The target was a response regulator from Methanohalophilus, possibly a single domain of it: MHISEHPRIVIVEDEMIVAMGIKLKLESMGYVCSMVSNGLSALKVVRKQNPDVILMDIILKGEIDGVETAALIKKNYDIPLIFLTGDSSAETRERALAVSPAAFIEKPFMDIELKDAIENALYSRMIKPNIRRKYSIRL

The starting binder was this nanobody, numbered sequentially like the target: QVQLVESGGGLVQAGGSLRLSCAASGISSPFDFMAWYRQDPGKQRALVARILESGLATYDDSVKGRFTISRDNAKNTVHLQMNSLKPEDTAVYYCNAFRLEDIKLYWGQGTQVTVSS

The site was mostly helical. There the target offered hydrophobic L40, L43, V67 and L72, basic K44, R47, K75 and R95, and acidic E68 and E91, along with a loop carrying E63, I64 and D65. Every structure, and every judgment of stronger, weaker or unchanged binding, was computed rather than measured. Each variant was built on the best design so far, the incumbent, beginning with a nanobody that could not be placed reliably on the target.

We begin with R50→L, in CDR2: a probable impairment of binding. A long, positive side chain became a shorter, hydrophobic one. Neither version had a trustworthy pose, so no contact could explain the result.

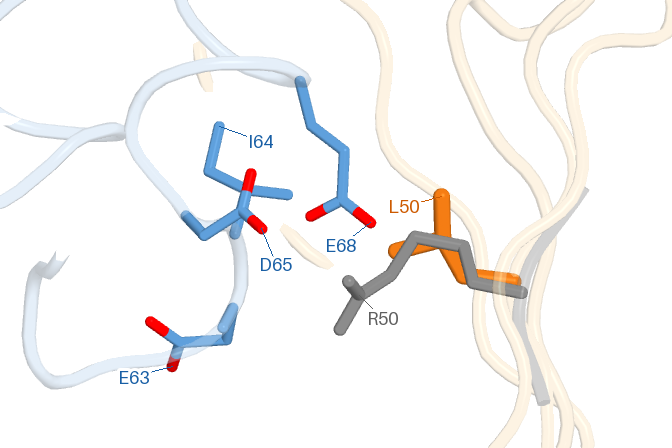
R50→L, with the old side chain in gray, the new one in orange, and target residues E63, I64, D65 and E68 in blue. These views use one predicted model apiece and draw its polar contacts as dashes; the text follows the consensus of the predictions, so the two can differ.

It was F33→Y, R50→G and F98→Y that came next, and predicted binding worsened. CDR1 and CDR3 each gained a hydroxyl, while CDR2 lost a whole side chain. The pose stayed uncertain, and blame could not be divided, though losing the arginine again accompanied a decline.

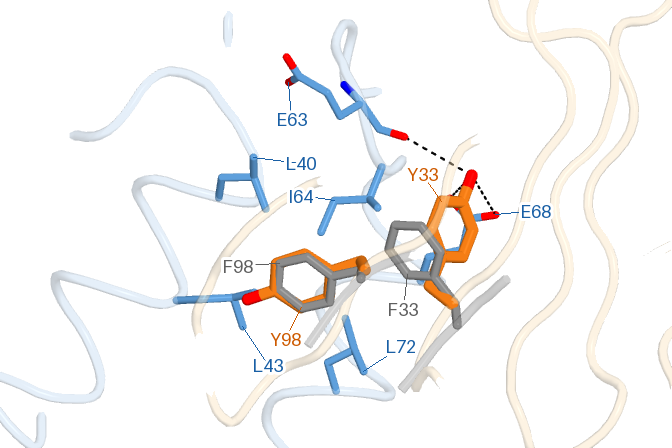
F33→Y and F98→Y, with target residues L40, L43, E63, I64, E68 and L72.

Model output for A57→I: improved binding. The nanobody now had a credible pose, in which this CDR2 isoleucine only grazed the target's R95. So faint a contact hardly explained the gain; perhaps the branched side chain steadied the binder's own backbone. The edit was carried forward.

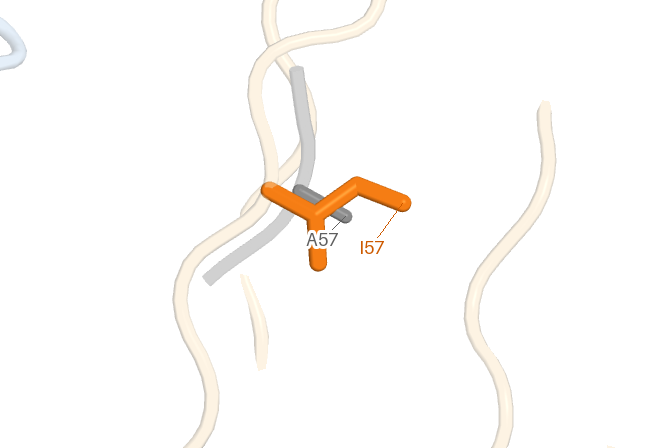
A57→I, with no target residue near enough to be drawn.

Predicted affinity for the variant with D32→V, L52→G and T58→N fell sharply. In the incumbent, D32 of CDR1 formed a salt bridge with target K75. In CDR2, L52 lay against target E68 and L72, and T58 hydrogen-bonded to target E68 and R95. The variant had no reliable pose, plausibly because charge pairing, packing and hydrogen bonding were disturbed at once.

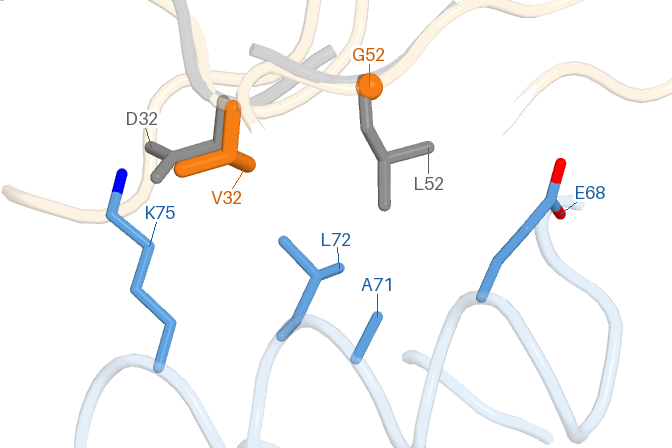
D32→V and L52→G, laid onto the earlier design's pose, with target residues E68, A71, L72 and K75.

Introducing I103→Y gave a large improvement in predicted binding. In CDR3, the isoleucine had rested against target L43, K44 and R47. Tyrosine leaned on target L40 and K44 and hydrogen-bonded to the backbone of L40 and S41. A ring tipped with a hydroxyl apparently suited this helix, serving both its nonpolar surface and its polar backbone. This variant became the incumbent.

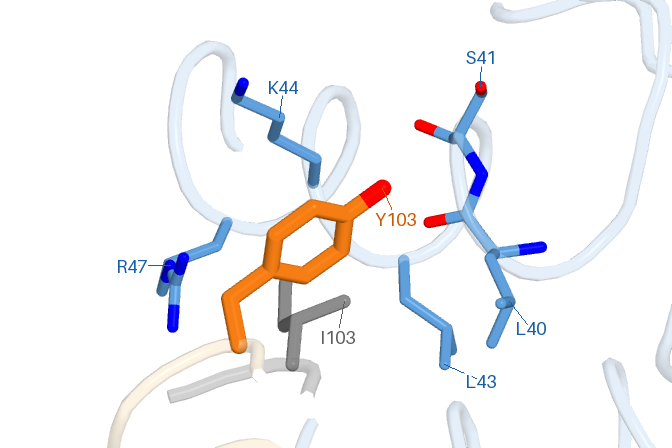
I103→Y, with target residues L40, S41, L43, K44 and R47.

The expected effect on affinity of F33→W with L100→Q was beneficial. In CDR1, phenylalanine had contacted target I64, whereas the broader tryptophan also reached L40, E63 and L72. In CDR3, glutamine kept leucine's contact with target L43 and its main-chain hydrogen bond to R47, but traded contact with N76 for a hydrogen bond to the L72 backbone. Binder D32 and T58 also settled against target L72 and E68, respectively. Wider packing, the added bond or both may have helped, and both edits were kept.

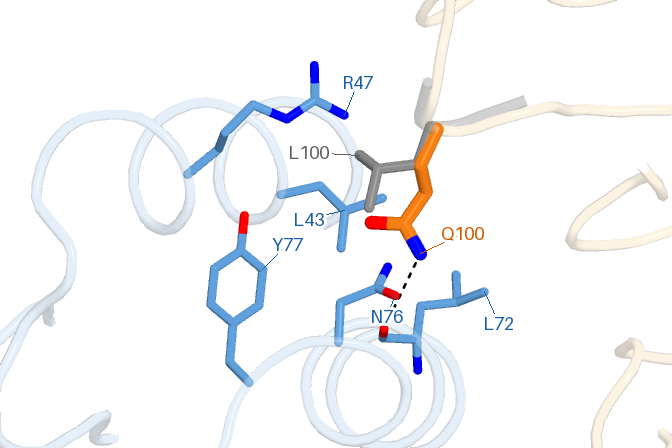
L100→Q, with target residues L43, R47, L72, N76 and Y77.

D32→L with L105→V: a probable impairment, and a large one. Leucine gave up the salt bridge to target K75 and merely brushed L72 and N76. Binder E53 lost its own bridge to K75, and binder T58 and Q100 lost some packing. Position 105, in CDR3, made no lasting contact either way, so the lost charge pairing was the likelier cause.

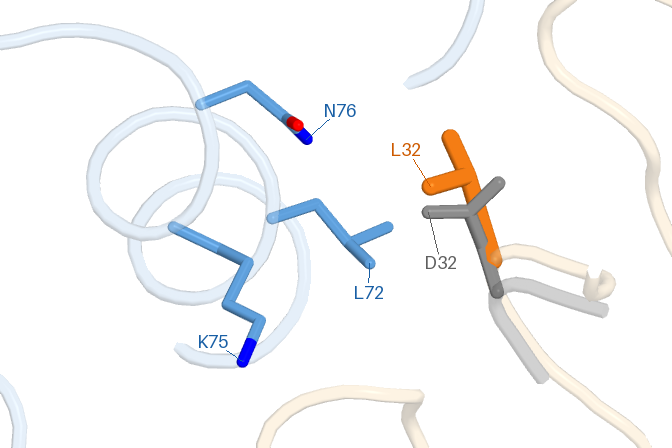
D32→L, with target residues L72, K75 and N76.

It was F98→Y and L105→T that followed, and predicted binding held. Either ring at 98 sat against target L40 and L43, and position 105 still had no steady partner. Binder Y103 exchanged its contacts with target L40 for contacts with R47, while binder D32 eased off target L72. Gains and losses may have cancelled, and the incumbent stayed.

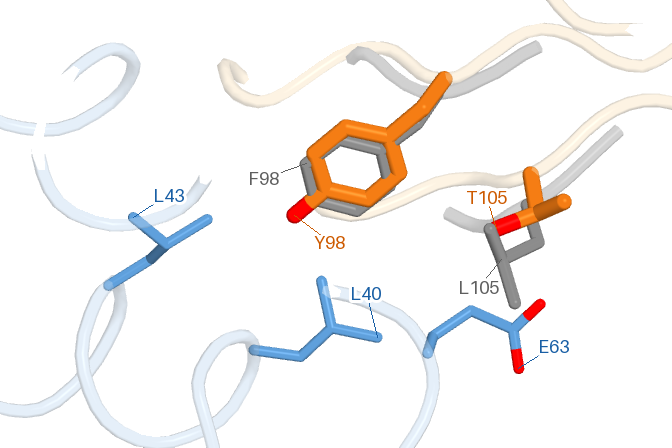
F98→Y and L105→T, with target residues L40, L43 and E63.

Model output for E101→W, Y103→F and L105→Q, all in CDR3: improved binding. Glutamate had only skimmed target R47, whereas W101 hydrogen-bonded to it through its main chain. F103, lacking the hydroxyl, gave up tyrosine's bonds to the target backbone and nestled against L43, K44 and R47. Q105 hydrogen-bonded to target E63, something a leucine side chain cannot do. The new contacts seemingly outweighed the losses, though no edit could be credited alone. All three were carried forward.

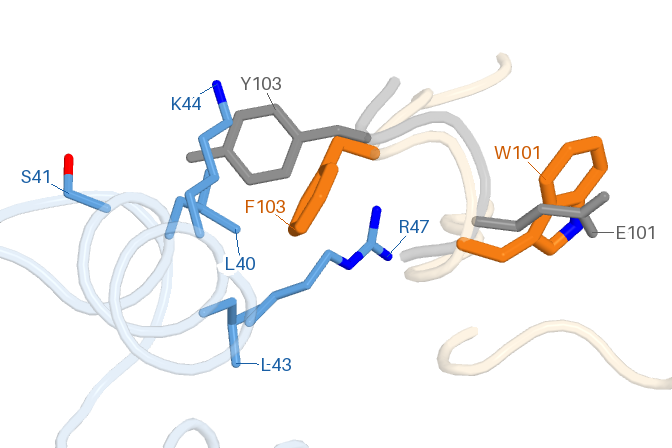
E101→W and Y103→F, with target residues L40, S41, L43, K44 and R47.

Predicted affinity for the Q100→P variant dropped steeply. The main-chain bond to target R47 survived, but the packing against L43 and L72 disappeared, as did the hydrogen bond to the L72 backbone. Proline has neither glutamine's reach nor its side-chain amide, and it may also have constrained the loop. Here the cost belonged to a single position.

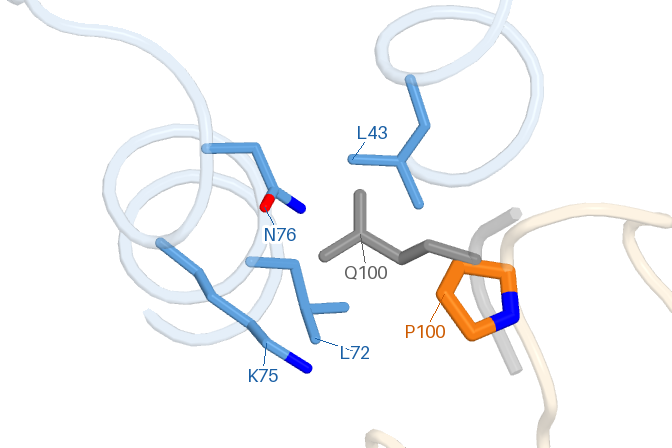
Q100→P, with target residues L43, L72, K75 and N76.

Introducing D32→L and D102→V brought a large decline in modelled binding. This time leucine did pack against target L72, but the K75 salt bridge was again gone. In CDR3, position 102 lost only a glancing contact with target R47. Elsewhere, binder W33 and R50 lost some packing, and framework Y37 lost its hydrogen bond to target E63. The pattern suggested that hydrophobic contact could not replace the charge at 32, although that position was never edited alone.

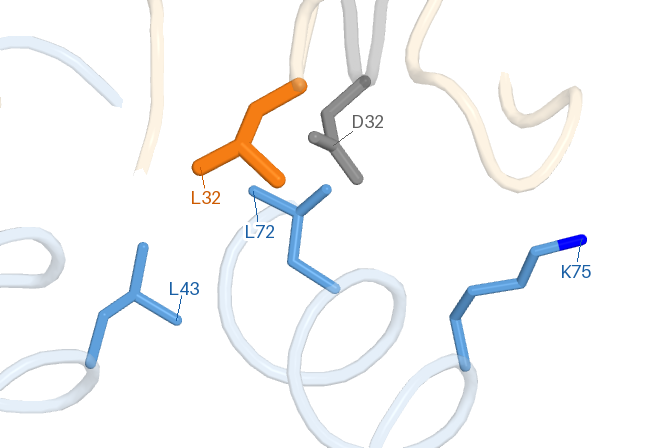
D32→L, with target residues L43, L72 and K75.

The expected effect on affinity of L56→F with F103→H was detrimental. In CDR2, leucine had covered target V67 and E68, while the bulkier ring met only V67. Histidine at 103 kept target K44 and picked up L40, but let go of L43 and R47. A poorer fit at 56 or a smaller, more polar ring at 103 could have been responsible.

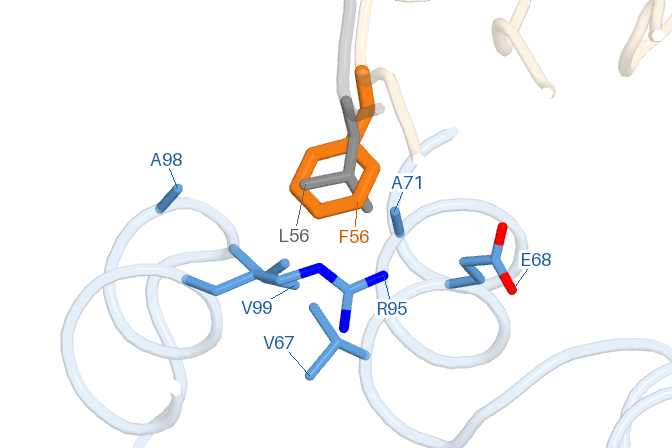
L56→F, with target residues including V67, E68, A71 and R95.

W101→K: a probable wash. The main-chain hydrogen bond to target R47 faded to a marginal contact, yet neither that nor a positive charge near the arginine carried a clear cost. The incumbent kept its tryptophan.

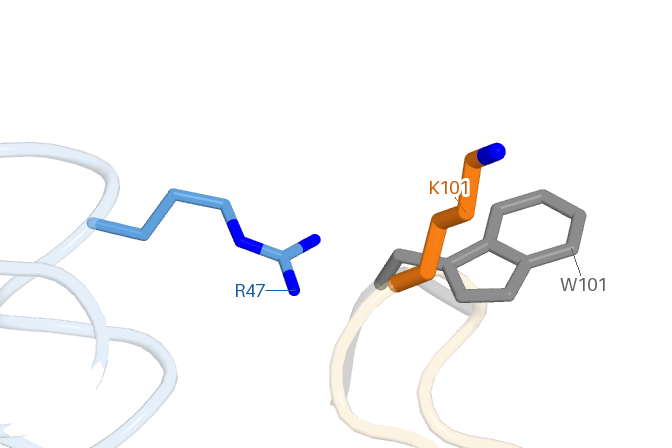
W101→K, with target residue R47.

It was then the turn of W101→S, and computed binding held. Little serine, like lysine, just brushed target R47. With such different side chains faring alike, the tryptophan was probably not the main source of the gain it had arrived with. The incumbent was unchanged.

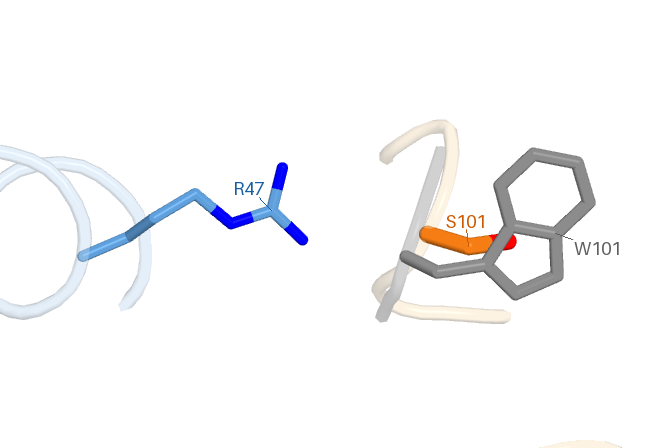
W101→S, with target residue R47.

Model output for R50→K with Q105→S: impaired binding. Lysine preserved arginine's salt bridge to target E68 and its hydrogen bond to the E63 backbone, but lost contact with I64. Serine, presumably too short, no longer reached target E63. Binder Y37 also lost its bond to E63, and binder T58 and F98 lost some packing. Either arginine's broad, flat tip or glutamine's length may have mattered, or both.

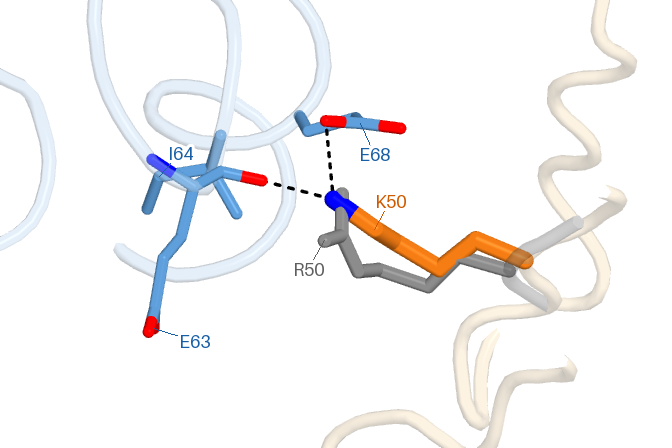
R50→K, with target residues E63, I64 and E68.

Predicted affinity for the F98→W variant stayed about the same. The larger ring kept target L40 and L43 and added L72, but binder Q100 stopped packing against that same leucine. Target E63 gained a salt bridge from binder R50 and lost its hydrogen bond from binder Q105. The extra bulk seemed only to redistribute contacts, and the edit was not kept.

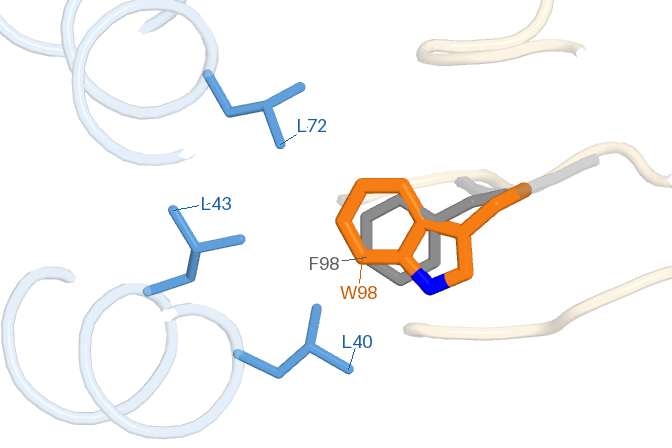
F98→W, with target residues L40, L43 and L72.

The best design overall, predicted to bind far better than the start, thus carried F33→W, A57→I, L100→Q, E101→W, I103→F (by way of tyrosine) and L105→Q: QVQLVESGGGLVQAGGSLRLSCAASGISSPFDWMAWYRQDPGKQRALVARILESGLITYDDSVKGRFTISRDNAKNTVHLQMNSLKPEDTAVYYCNAFRQWDFKQYWGQGTQVTVSS

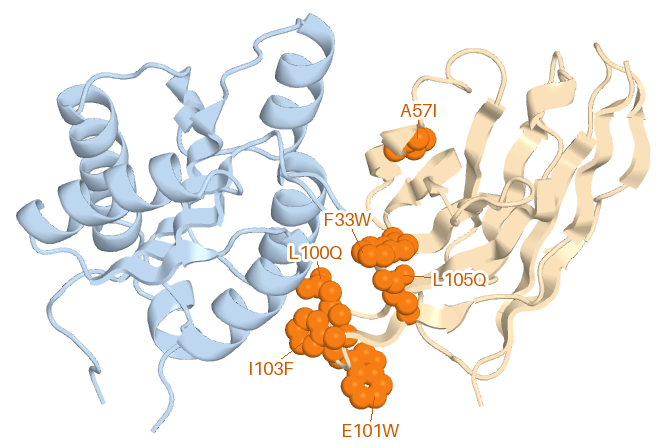
The final complex, with the target in pale blue, the binder in pale orange, and side chains that differ from the start as orange spheres.

So what did this target want from a binder? Over its hydrophobic L40, L43, I64 and L72, the predictions favored aromatic rings: tryptophan at binder position 33, phenylalanine or tyrosine at 103, and any of the three at 98. They favored glutamine at 100, which could both pack and bond to the target's backbone, and isoleucine at 57, for reasons the contacts left open. Binder leucines 52 and 56 completed the packing, while position 101 was tolerant.

Around that patch, they favored matching the target's charges: acidic binder D32 and E53 for target K75, binder R50 for target E68, and framework K64 for target E91. Hydrogen bonds ran from binder T58 to target E68 and R95, and from binder Y37 and Q105 to target E63.

The predictions argued most directly against proline at binder position 100 and leucine at 50. With less certainty, because the edits came in groups, they also argued against a hydrophobic residue at 32, glycine at 52, phenylalanine at 56, asparagine at 58, histidine at 103, and shortening the side chains at 50 and 105.